# A nanobody interface with a Clostridium Imm63 family immunity protein

Target, an Imm63 family immunity protein from Clostridium: MKKSAYHYVISEKRQEIKHQVTKNLDELLYSTFKYITFEMACDYEVRNRMEGQDFRRLLFNKQLELINLISEEFSLLLKTEIEVILKKYPFKD

Starting nanobody (VHH): QVQLQESGGGLVQAGGSLRLSCAASGSEFDFILMTWYRQAPGKQREWVATMRSTGKTLYASSVEGRFTLSRDNAKNTVYLQMNSLKPEDTAVYYCNLRPPGGEYWGQGTQVTVSS

Structure prediction before any mutation:
Amino acid sequence: MKKSAYHYVISEKRQEIKHQVTKNLDELLYSTFKYITFEMACDYEVRNRMEGQDFRRLLFNKQLELINLISEEFSLLLKTEIEVILKKYPFKD
Amino acid sequence: QVQLQESGGGLVQAGGSLRLSCAASGSEFDFILMTWYRQAPGKQREWVATMRSTGKTLYASSVEGRFTLSRDNAKNTVYLQMNSLKPEDTAVYYCNLRPPGGEYWGQGTQVTVSS
């Protein structure tokens, strides 16, 4: 009884530690690729500026396109963040 | 609201230098992009240089190595140092500052480079 309970506790702790490390890595990767794709989207927008529309249309669309090439899950997360931004600062065109 | 004041334009000989300034005033200075554009008579507006909020800079190939962006956060001012100027650099230079929810333009400052 005690030995079996001890093995269960150790196994659950190892699984939780592995899950937490994986979650932290995913968060780091998302933050990293969000930054990289934002820089690339900024570069794209300034070189391809479309007059007469909110500059964020081209920037956000390009960033979403780029991050989706890396991970569809990251693209969905970024889309949610962009929706929050646009609720506060709607497009002005 | 943000107001932009550009300065530092003028007439200069080819090979000379000018320093453009773009001073921001108003209530909010959390700019994500700080950009200079230029427009010569009869031409489309051309991108020149951009600084991101991180301080990273990007330059059009026609000016790279000759122009340098910098920022003074205490003065909310962006500078464009223009060295080795050429007659082809003659244009009205426009400062463009972009906070998260907006985009602001200066009125432009004339730069004329004589041969």

The site was largely helical, combining acidic target residues (Glu39, Asp43, Glu45), basic ones (Arg47, Arg49) and mostly nonpolar ones (Cys42, Val46, Phe55, Tyr89). The starting binder met it with all three complementarity-determining regions (CDRs) and with framework residues Tyr37, Trp47 and Trp105.

All structures and binding effects described here were inferred by computation, and none was measured. Each candidate was made from the best design so far, the incumbent, and compared with it. Edited residues always belong to the binder, and numbering runs sequentially along each chain, without an antibody scheme.

## The CDR3 tip and the contacts of CDR1 and CDR2

Tyr59 to Ile with Gly101 to Arg reduced predicted binding. Position 59 lost a marginal contact with target Arg47, and position 101 exchanged a backbone hydrogen bond to target Lys92 for packing against target Tyr89. Binder Pro100 and Tyr37 lost their packing, while binder Arg45 came near target Arg49, a possible source of repulsion.

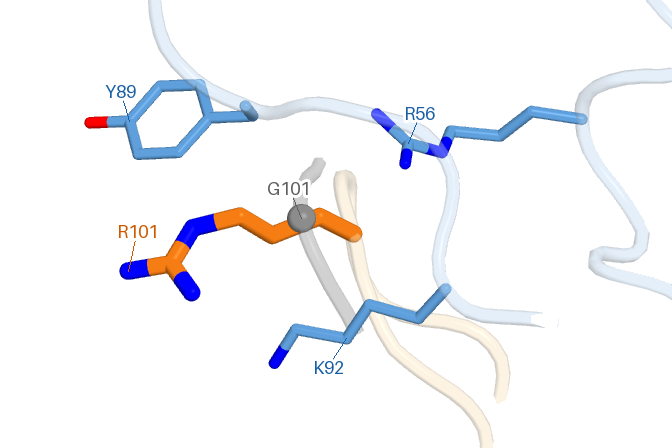
Gly101 to Arg near target Arg56, Tyr89 and Lys92, with the old residue in gray, the new in orange and target residues in blue. These views use one predicted model apiece and draw its polar contacts as dashes; some don't hold up in repeat predictions, and the text doesn't count them.

Leu33 to Pro with Gly102 to Ser was predicted to be severely damaging. Leu33 had rested on target Cys42, and Gly102 had grazed target Phe55. Proline restricts the backbone and might have distorted CDR1, but the candidate could not be placed reliably enough to check.

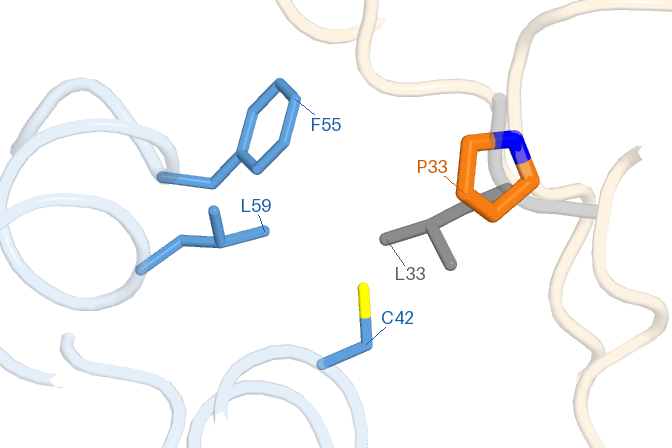
Leu33 to Pro, overlaid on the incumbent's pose, with target Cys42, Phe55 and Leu59.

With Gly101 to Ser and Glu103 to Gln, predicted binding was reduced. Ser101 lay against target Tyr89 without the former hydrogen bond to target Lys92. Neutral Gln103 gave up the salt bridge to target Arg49 and only brushed target Gln53 and Phe55. Binder Arg45 again approached target Arg49, so uncompensated positive charge may have contributed.

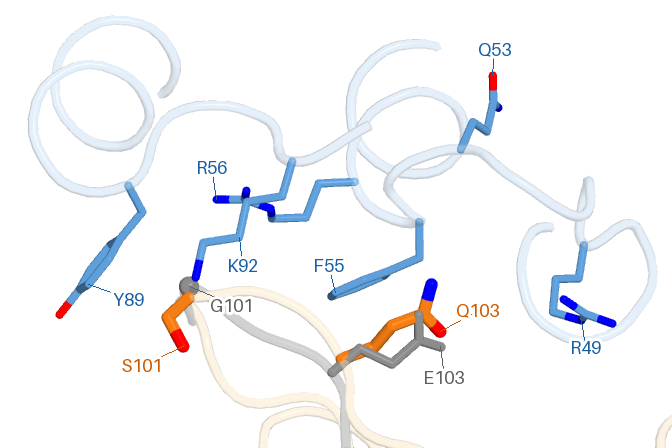
Gly101 to Ser and Glu103 to Gln, with target Arg49, Gln53, Phe55, Tyr89 and Lys92.

Lys56 to Asp with Gly102 to Ala left predicted binding essentially unchanged, and the incumbent was retained. Position 56 lost faint contacts with target Tyr35 and Glu39, Ala102 stayed at the fringe of target Phe55, and binder Thr50 came away from target Val46. The lost contacts apparently mattered little in this design.

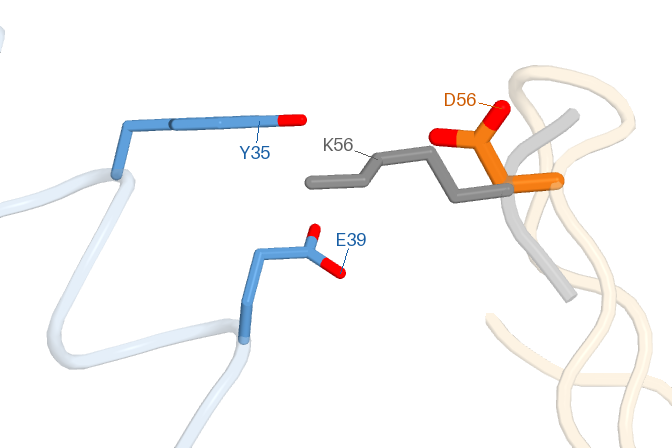
Lys56 to Asp beside target Tyr35 and Glu39.

Arg98 to Phe with Gly101 to Arg greatly reduced predicted binding. Arg98 had formed a salt bridge with target Glu45 and leaned on target Phe55, while Gly101 had hydrogen-bonded to target Lys92. No dependable complex emerged. Phenylalanine cannot supply the ion pair, which offers one plausible explanation.

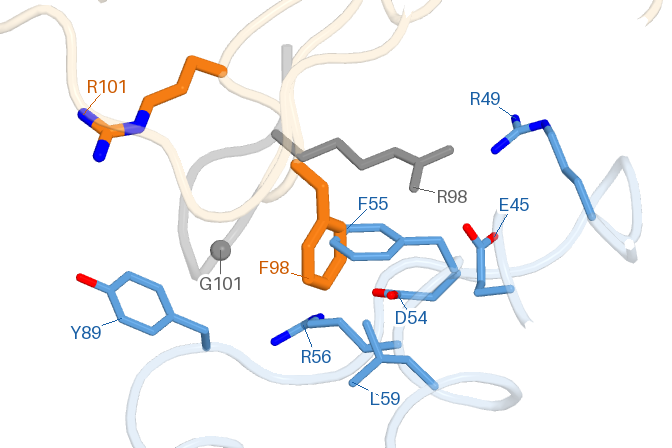
Arg98 to Phe and Gly101 to Arg, overlaid on the incumbent's pose, with target Glu45, Arg49, Phe55 and Tyr89.

A candidate combining Lys56 to Trp, Arg98 to Ile and Pro100 to Trp had reduced predicted binding. Trp56 hardly reached target Tyr35. Where Pro100 had met only target Tyr89, Trp100 also covered target Phe38, Arg56, Phe60 and Ile85, with a backbone hydrogen bond to that arginine. Ile98 kept target Phe55 but lost target Glu45, and binder Tyr37 and Trp105 left target Arg49. These losses may have outweighed the added packing and a new salt bridge from binder Arg52 to target Asp43.

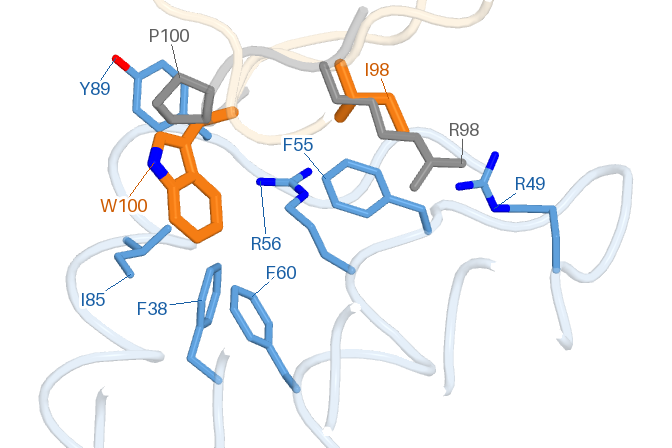
Pro100 to Trp and Arg98 to Ile, with target Phe38, Phe55, Arg56, Phe60, Ile85 and Tyr89.

For Leu33 to Ala with Gly102 to Leu, predicted binding was sharply reduced. The edits shortened the side chain on target Cys42 and added bulk near target Phe55. The binder's placement became too uncertain to show which mattered.

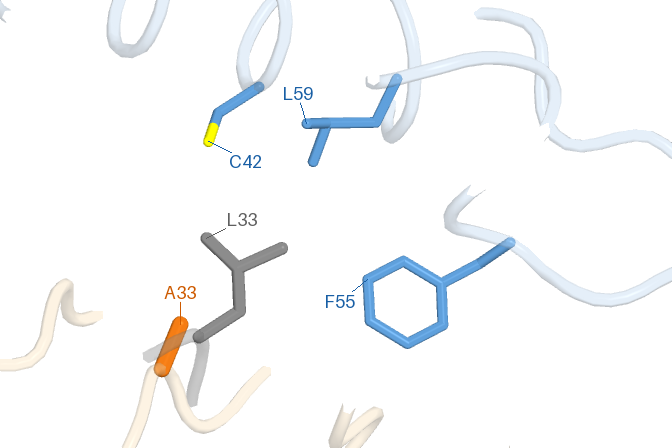
Leu33 to Ala, overlaid on the incumbent's pose, with target Cys42, Phe55 and Leu59.

Pro100 to Leu with Gly101 to Ser improved predicted binding, and this candidate became the incumbent. Leu100 reached target Phe60 and Ile85 and made a backbone hydrogen bond to target Arg56. Ser101 took over proline's contact with target Tyr89 while preserving the backbone bond to target Lys92. Leucine offers a flexible nonpolar side chain and the backbone NH that proline lacks, either of which could suit this patch.

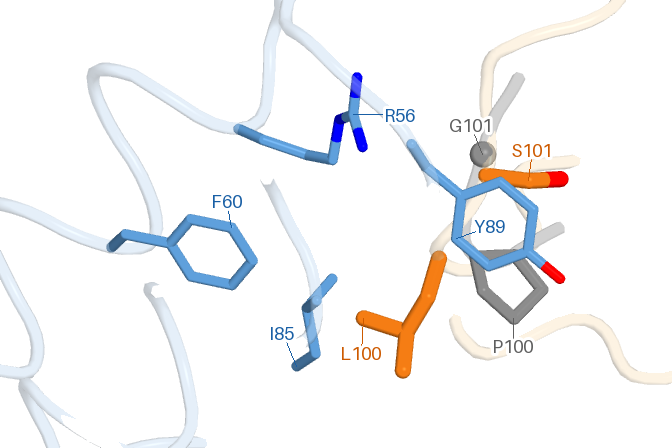
Pro100 to Leu and Gly101 to Ser, with target Arg56, Phe60, Ile85 and Tyr89.

## The CDR3 flank and the acidic helix

Ser101 to Arg with Glu103 to Tyr was predicted to be highly damaging. The edits replaced the small residue beside target Tyr89 and Lys92 and removed the acidic partner of target Arg49. Crowding or excess positive charge was possible, but there was no trustworthy model to inspect.

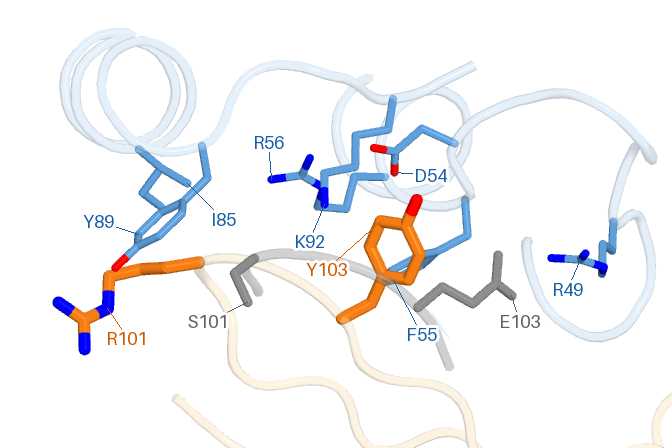
Glu103 to Tyr and Ser101 to Arg, with target Arg49, Phe55, Tyr89 and Lys92.

Thr50 to Ile and Gly102 to Ile together greatly reduced predicted binding. Position 50 still sat against target Val46. Ile102 now pressed on target Lys92, and binder Ser101 lost its backbone bond to that residue. A branched side chain in place of glycine may have strained the loop, although the contacts hardly explained so large an effect.

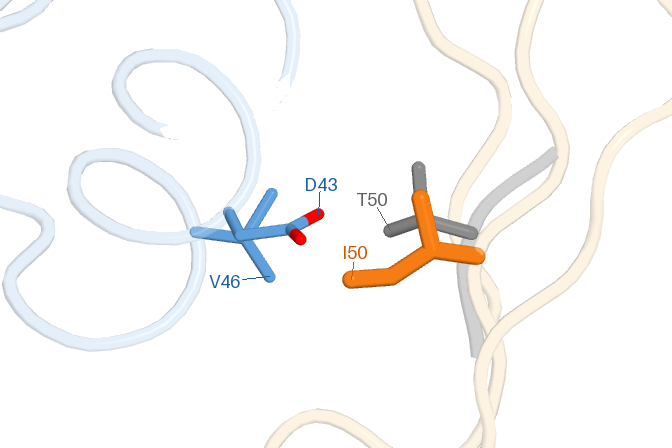
Thr50 to Ile beside target Asp43 and Val46.

Glu28 to Leu with Leu58 to Lys was predicted to be advantageous, and both edits were carried forward. Lys58 kept leucine's packing against target Asp43 and added a salt bridge to it, while binder Thr50 lost contact with target Val46. Position 28 had no stable contact before or after. Both edits made the binder more positive, which may have suited the acidic helix.

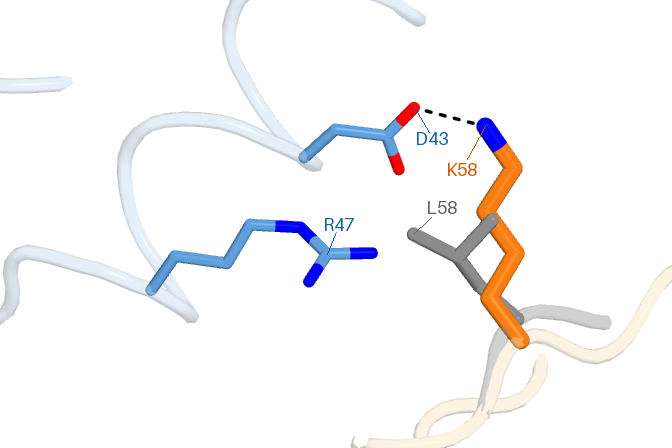
Leu58 to Lys beside target Asp43 and Arg47.

Combining Leu33 to Ala, Thr57 to Ile and Glu103 to Asp reduced predicted binding. Asp103 preserved the contacts with target Arg49 and Phe55, and position 57 remained off the interface. Ala33 only skimmed target Cys42, although binder Ile32 moved against it. Binder Tyr37 lost target Arg49 and binder Leu100 lost target Phe60, suggesting a wider shift in fit.

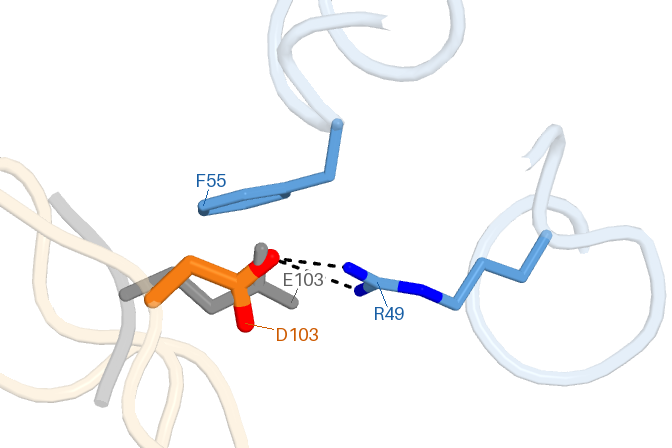
Glu103 to Asp beside target Arg49 and Phe55.

Leu100 to Phe with Ser101 to Thr was predicted to be tolerated, without displacing the incumbent. Phe100 kept target Ile85 and gained target Tyr89, but lost target Phe60 and the backbone bond to target Arg56. Thr101 stayed on target Tyr89. Some packing on target Phe55 and Arg49 also disappeared, perhaps offset by a hydrogen bond from binder Tyr37 to the backbone of target Val46.

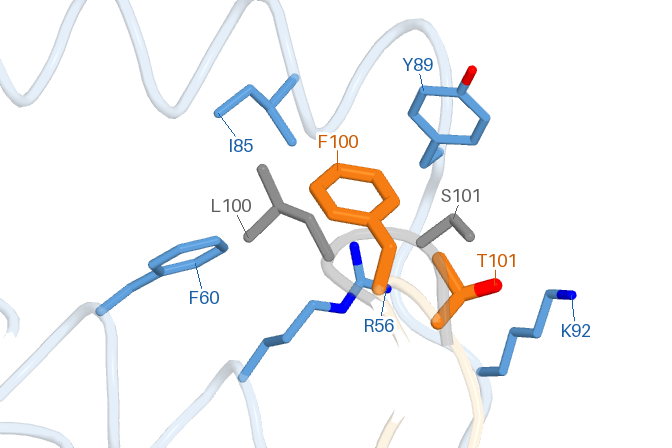
Leu100 to Phe and Ser101 to Thr, with target Arg56, Phe60, Ile85 and Tyr89.

## Target Glu45, Phe55 and the surrounding surface

With Lys58 to Leu, Arg98 to Tyr and Ser101 to Ala, predicted binding was greatly reduced. Ala101 retained target Tyr89 and made a backbone bond to target Lys92, while Tyr98 hydrogen-bonded to target Arg49 and kept target Phe55. However, the salt bridges from position 58 to target Asp43 and from position 98 to target Glu45 were gone, a likely cost. Binder Leu100 and Trp105 also lost packing.

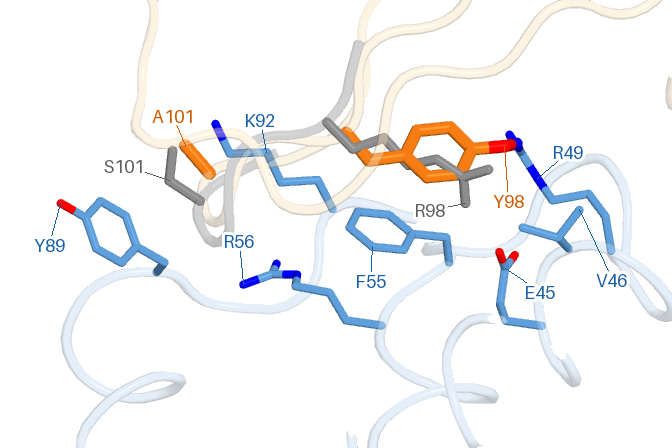
Arg98 to Tyr and Ser101 to Ala, with target Glu45, Arg49, Phe55, Tyr89 and Lys92.

Leu33 to Tyr with Ser101 to Met was predicted to be strongly damaging. Tyr33 extended beyond target Cys42 to target Val46 and Phe55 and hydrogen-bonded to target Glu45. Met101 lay along target Tyr89 and Lys92. These added contacts did not account for the outcome, and showed that touching more of the target need not help.

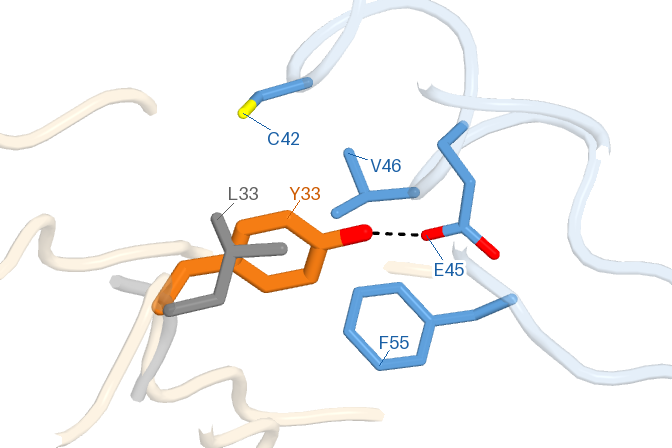
Leu33 to Tyr among target Cys42, Glu45, Val46 and Phe55.

Arg98 to Lys with Pro99 to Leu improved predicted binding, giving a new incumbent. Lys98 maintained the salt bridge with target Glu45 and also packed against it, remaining on target Phe55 and near target Arg49. Leu99, like proline, made only glancing contact, and binder Leu100 lost target Phe60. A better-fitting cation or a freer backbone could have been responsible, but the edits were not tested separately.

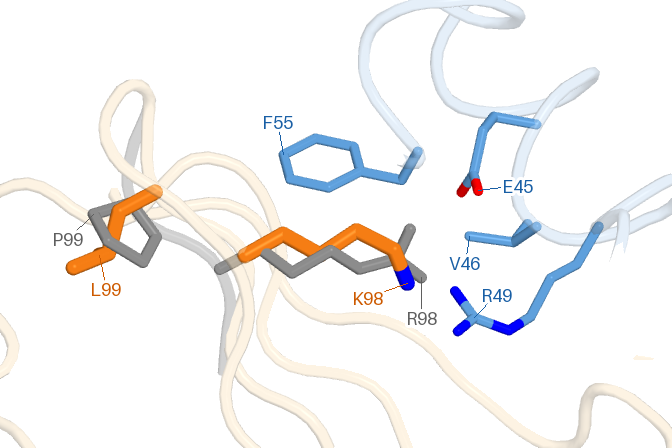
Arg98 to Lys and Pro99 to Leu, with target Glu45, Val46, Arg49 and Phe55.

After Gly102 to Asp and Glu103 to Ile, predicted binding was about unchanged, and neither edit was kept. Ile103 held target Phe55 but lost the salt bridge to target Arg49. Asp102 formed one with target Lys92, which lost its backbone bond to binder Ser101. The new ion pair may have compensated for the old.

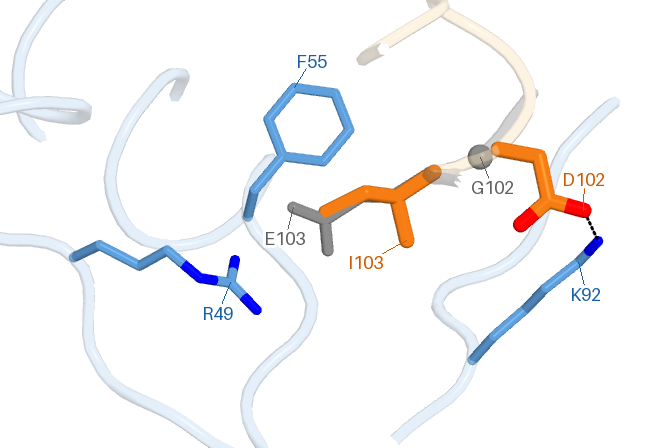
Glu103 to Ile and Gly102 to Asp, with target Arg49, Phe55 and Lys92.

Leu100 to Tyr with Ser101 to Ala was predicted to be tolerated, so the incumbent stood. Tyr100 kept the contacts with target Arg56 and Ile85 and added target Phe60. Ala101 reproduced serine's contacts with target Tyr89 and Lys92, suggesting that the serine hydroxyl was dispensable.

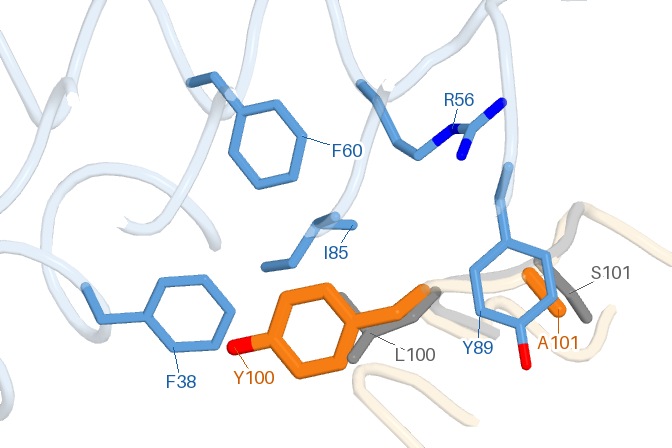
Leu100 to Tyr and Ser101 to Ala, with target Arg56, Phe60, Ile85 and Tyr89.

Leu33 to Gly, Lys56 to Arg and Lys58 to Leu were together predicted to be advantageous and were adopted. In the incumbent, binder Lys56 had paired with target Glu39. Its replacement also bridged to target Asp43, perhaps making up for position 58, which kept its packing there but lost its charge. Gly33 made no stable contact, and binder Arg52 settled against target Cys42, possibly using the vacated space. Binder Leu100 regained target Phe60.

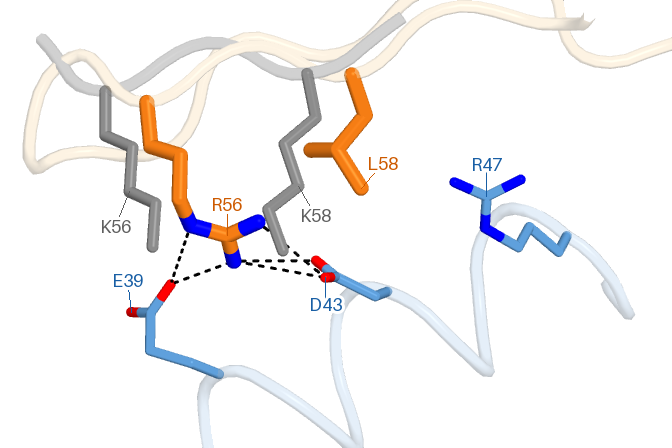
Lys58 to Leu and Lys56 to Arg, with target Glu39, Asp43 and Arg47.

## The whole interface

That candidate was the best design overall: QVQLQESGGGLVQAGGSLRLSCAASGSLFDFIGMTWYRQAPGKQREWVATMRSTGRTLYASSVEGRFTLSRDNAKNTVYLQMNSLKPEDTAVYYCNLKLLSGEYWGQGTQVTVSS

It carried Glu28 to Leu, Leu33 to Gly, Lys56 to Arg, Arg98 to Lys, Pro99 to Leu, Pro100 to Leu and Gly101 to Ser, with position 58 back at leucine. Predicted binding was greatly improved over the start, and the interface was modelled with confidence.

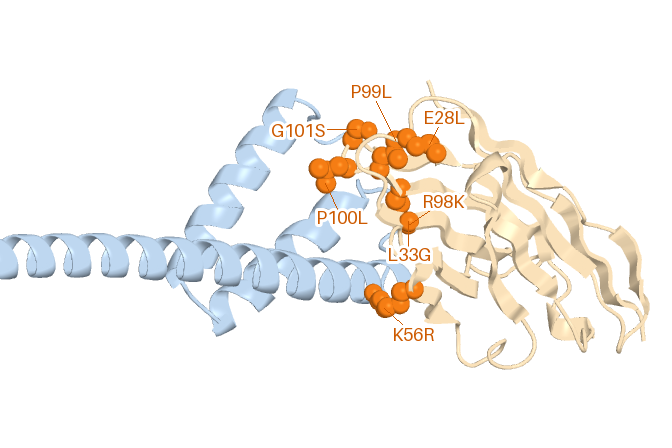
The final complex, with the target in pale blue, the binder in pale orange and side chains that differ from the start as orange spheres.

Because edits always came in groups, preferences at single positions remained inferences. The predictions favored positive side chains facing the target's acidic helix: arginines at binder positions 52 and 56 for target Glu39 and Asp43, and lysine or arginine at 98 for target Glu45. They also favored leucine at binder position 100 against target Phe60 and Ile85, with phenylalanine or tyrosine tolerated, and a small residue at 101 beside target Tyr89. Binder Ile32, Tyr37, Trp47, Leu58 and Trp105 supplied the surrounding packing. Binder Glu103 paired with target Arg49, and its charge was lost without predicted cost only when binder Asp102 paired with target Lys92.

The predictions disfavored candidates with an uncharged residue at binder position 98, arginine or methionine at 101, or serine, leucine or isoleucine at 102. Position 33 followed no simple size rule: proline, alanine and tyrosine appeared only in poorer candidates, while glycine was favored in the company of the CDR2 edits.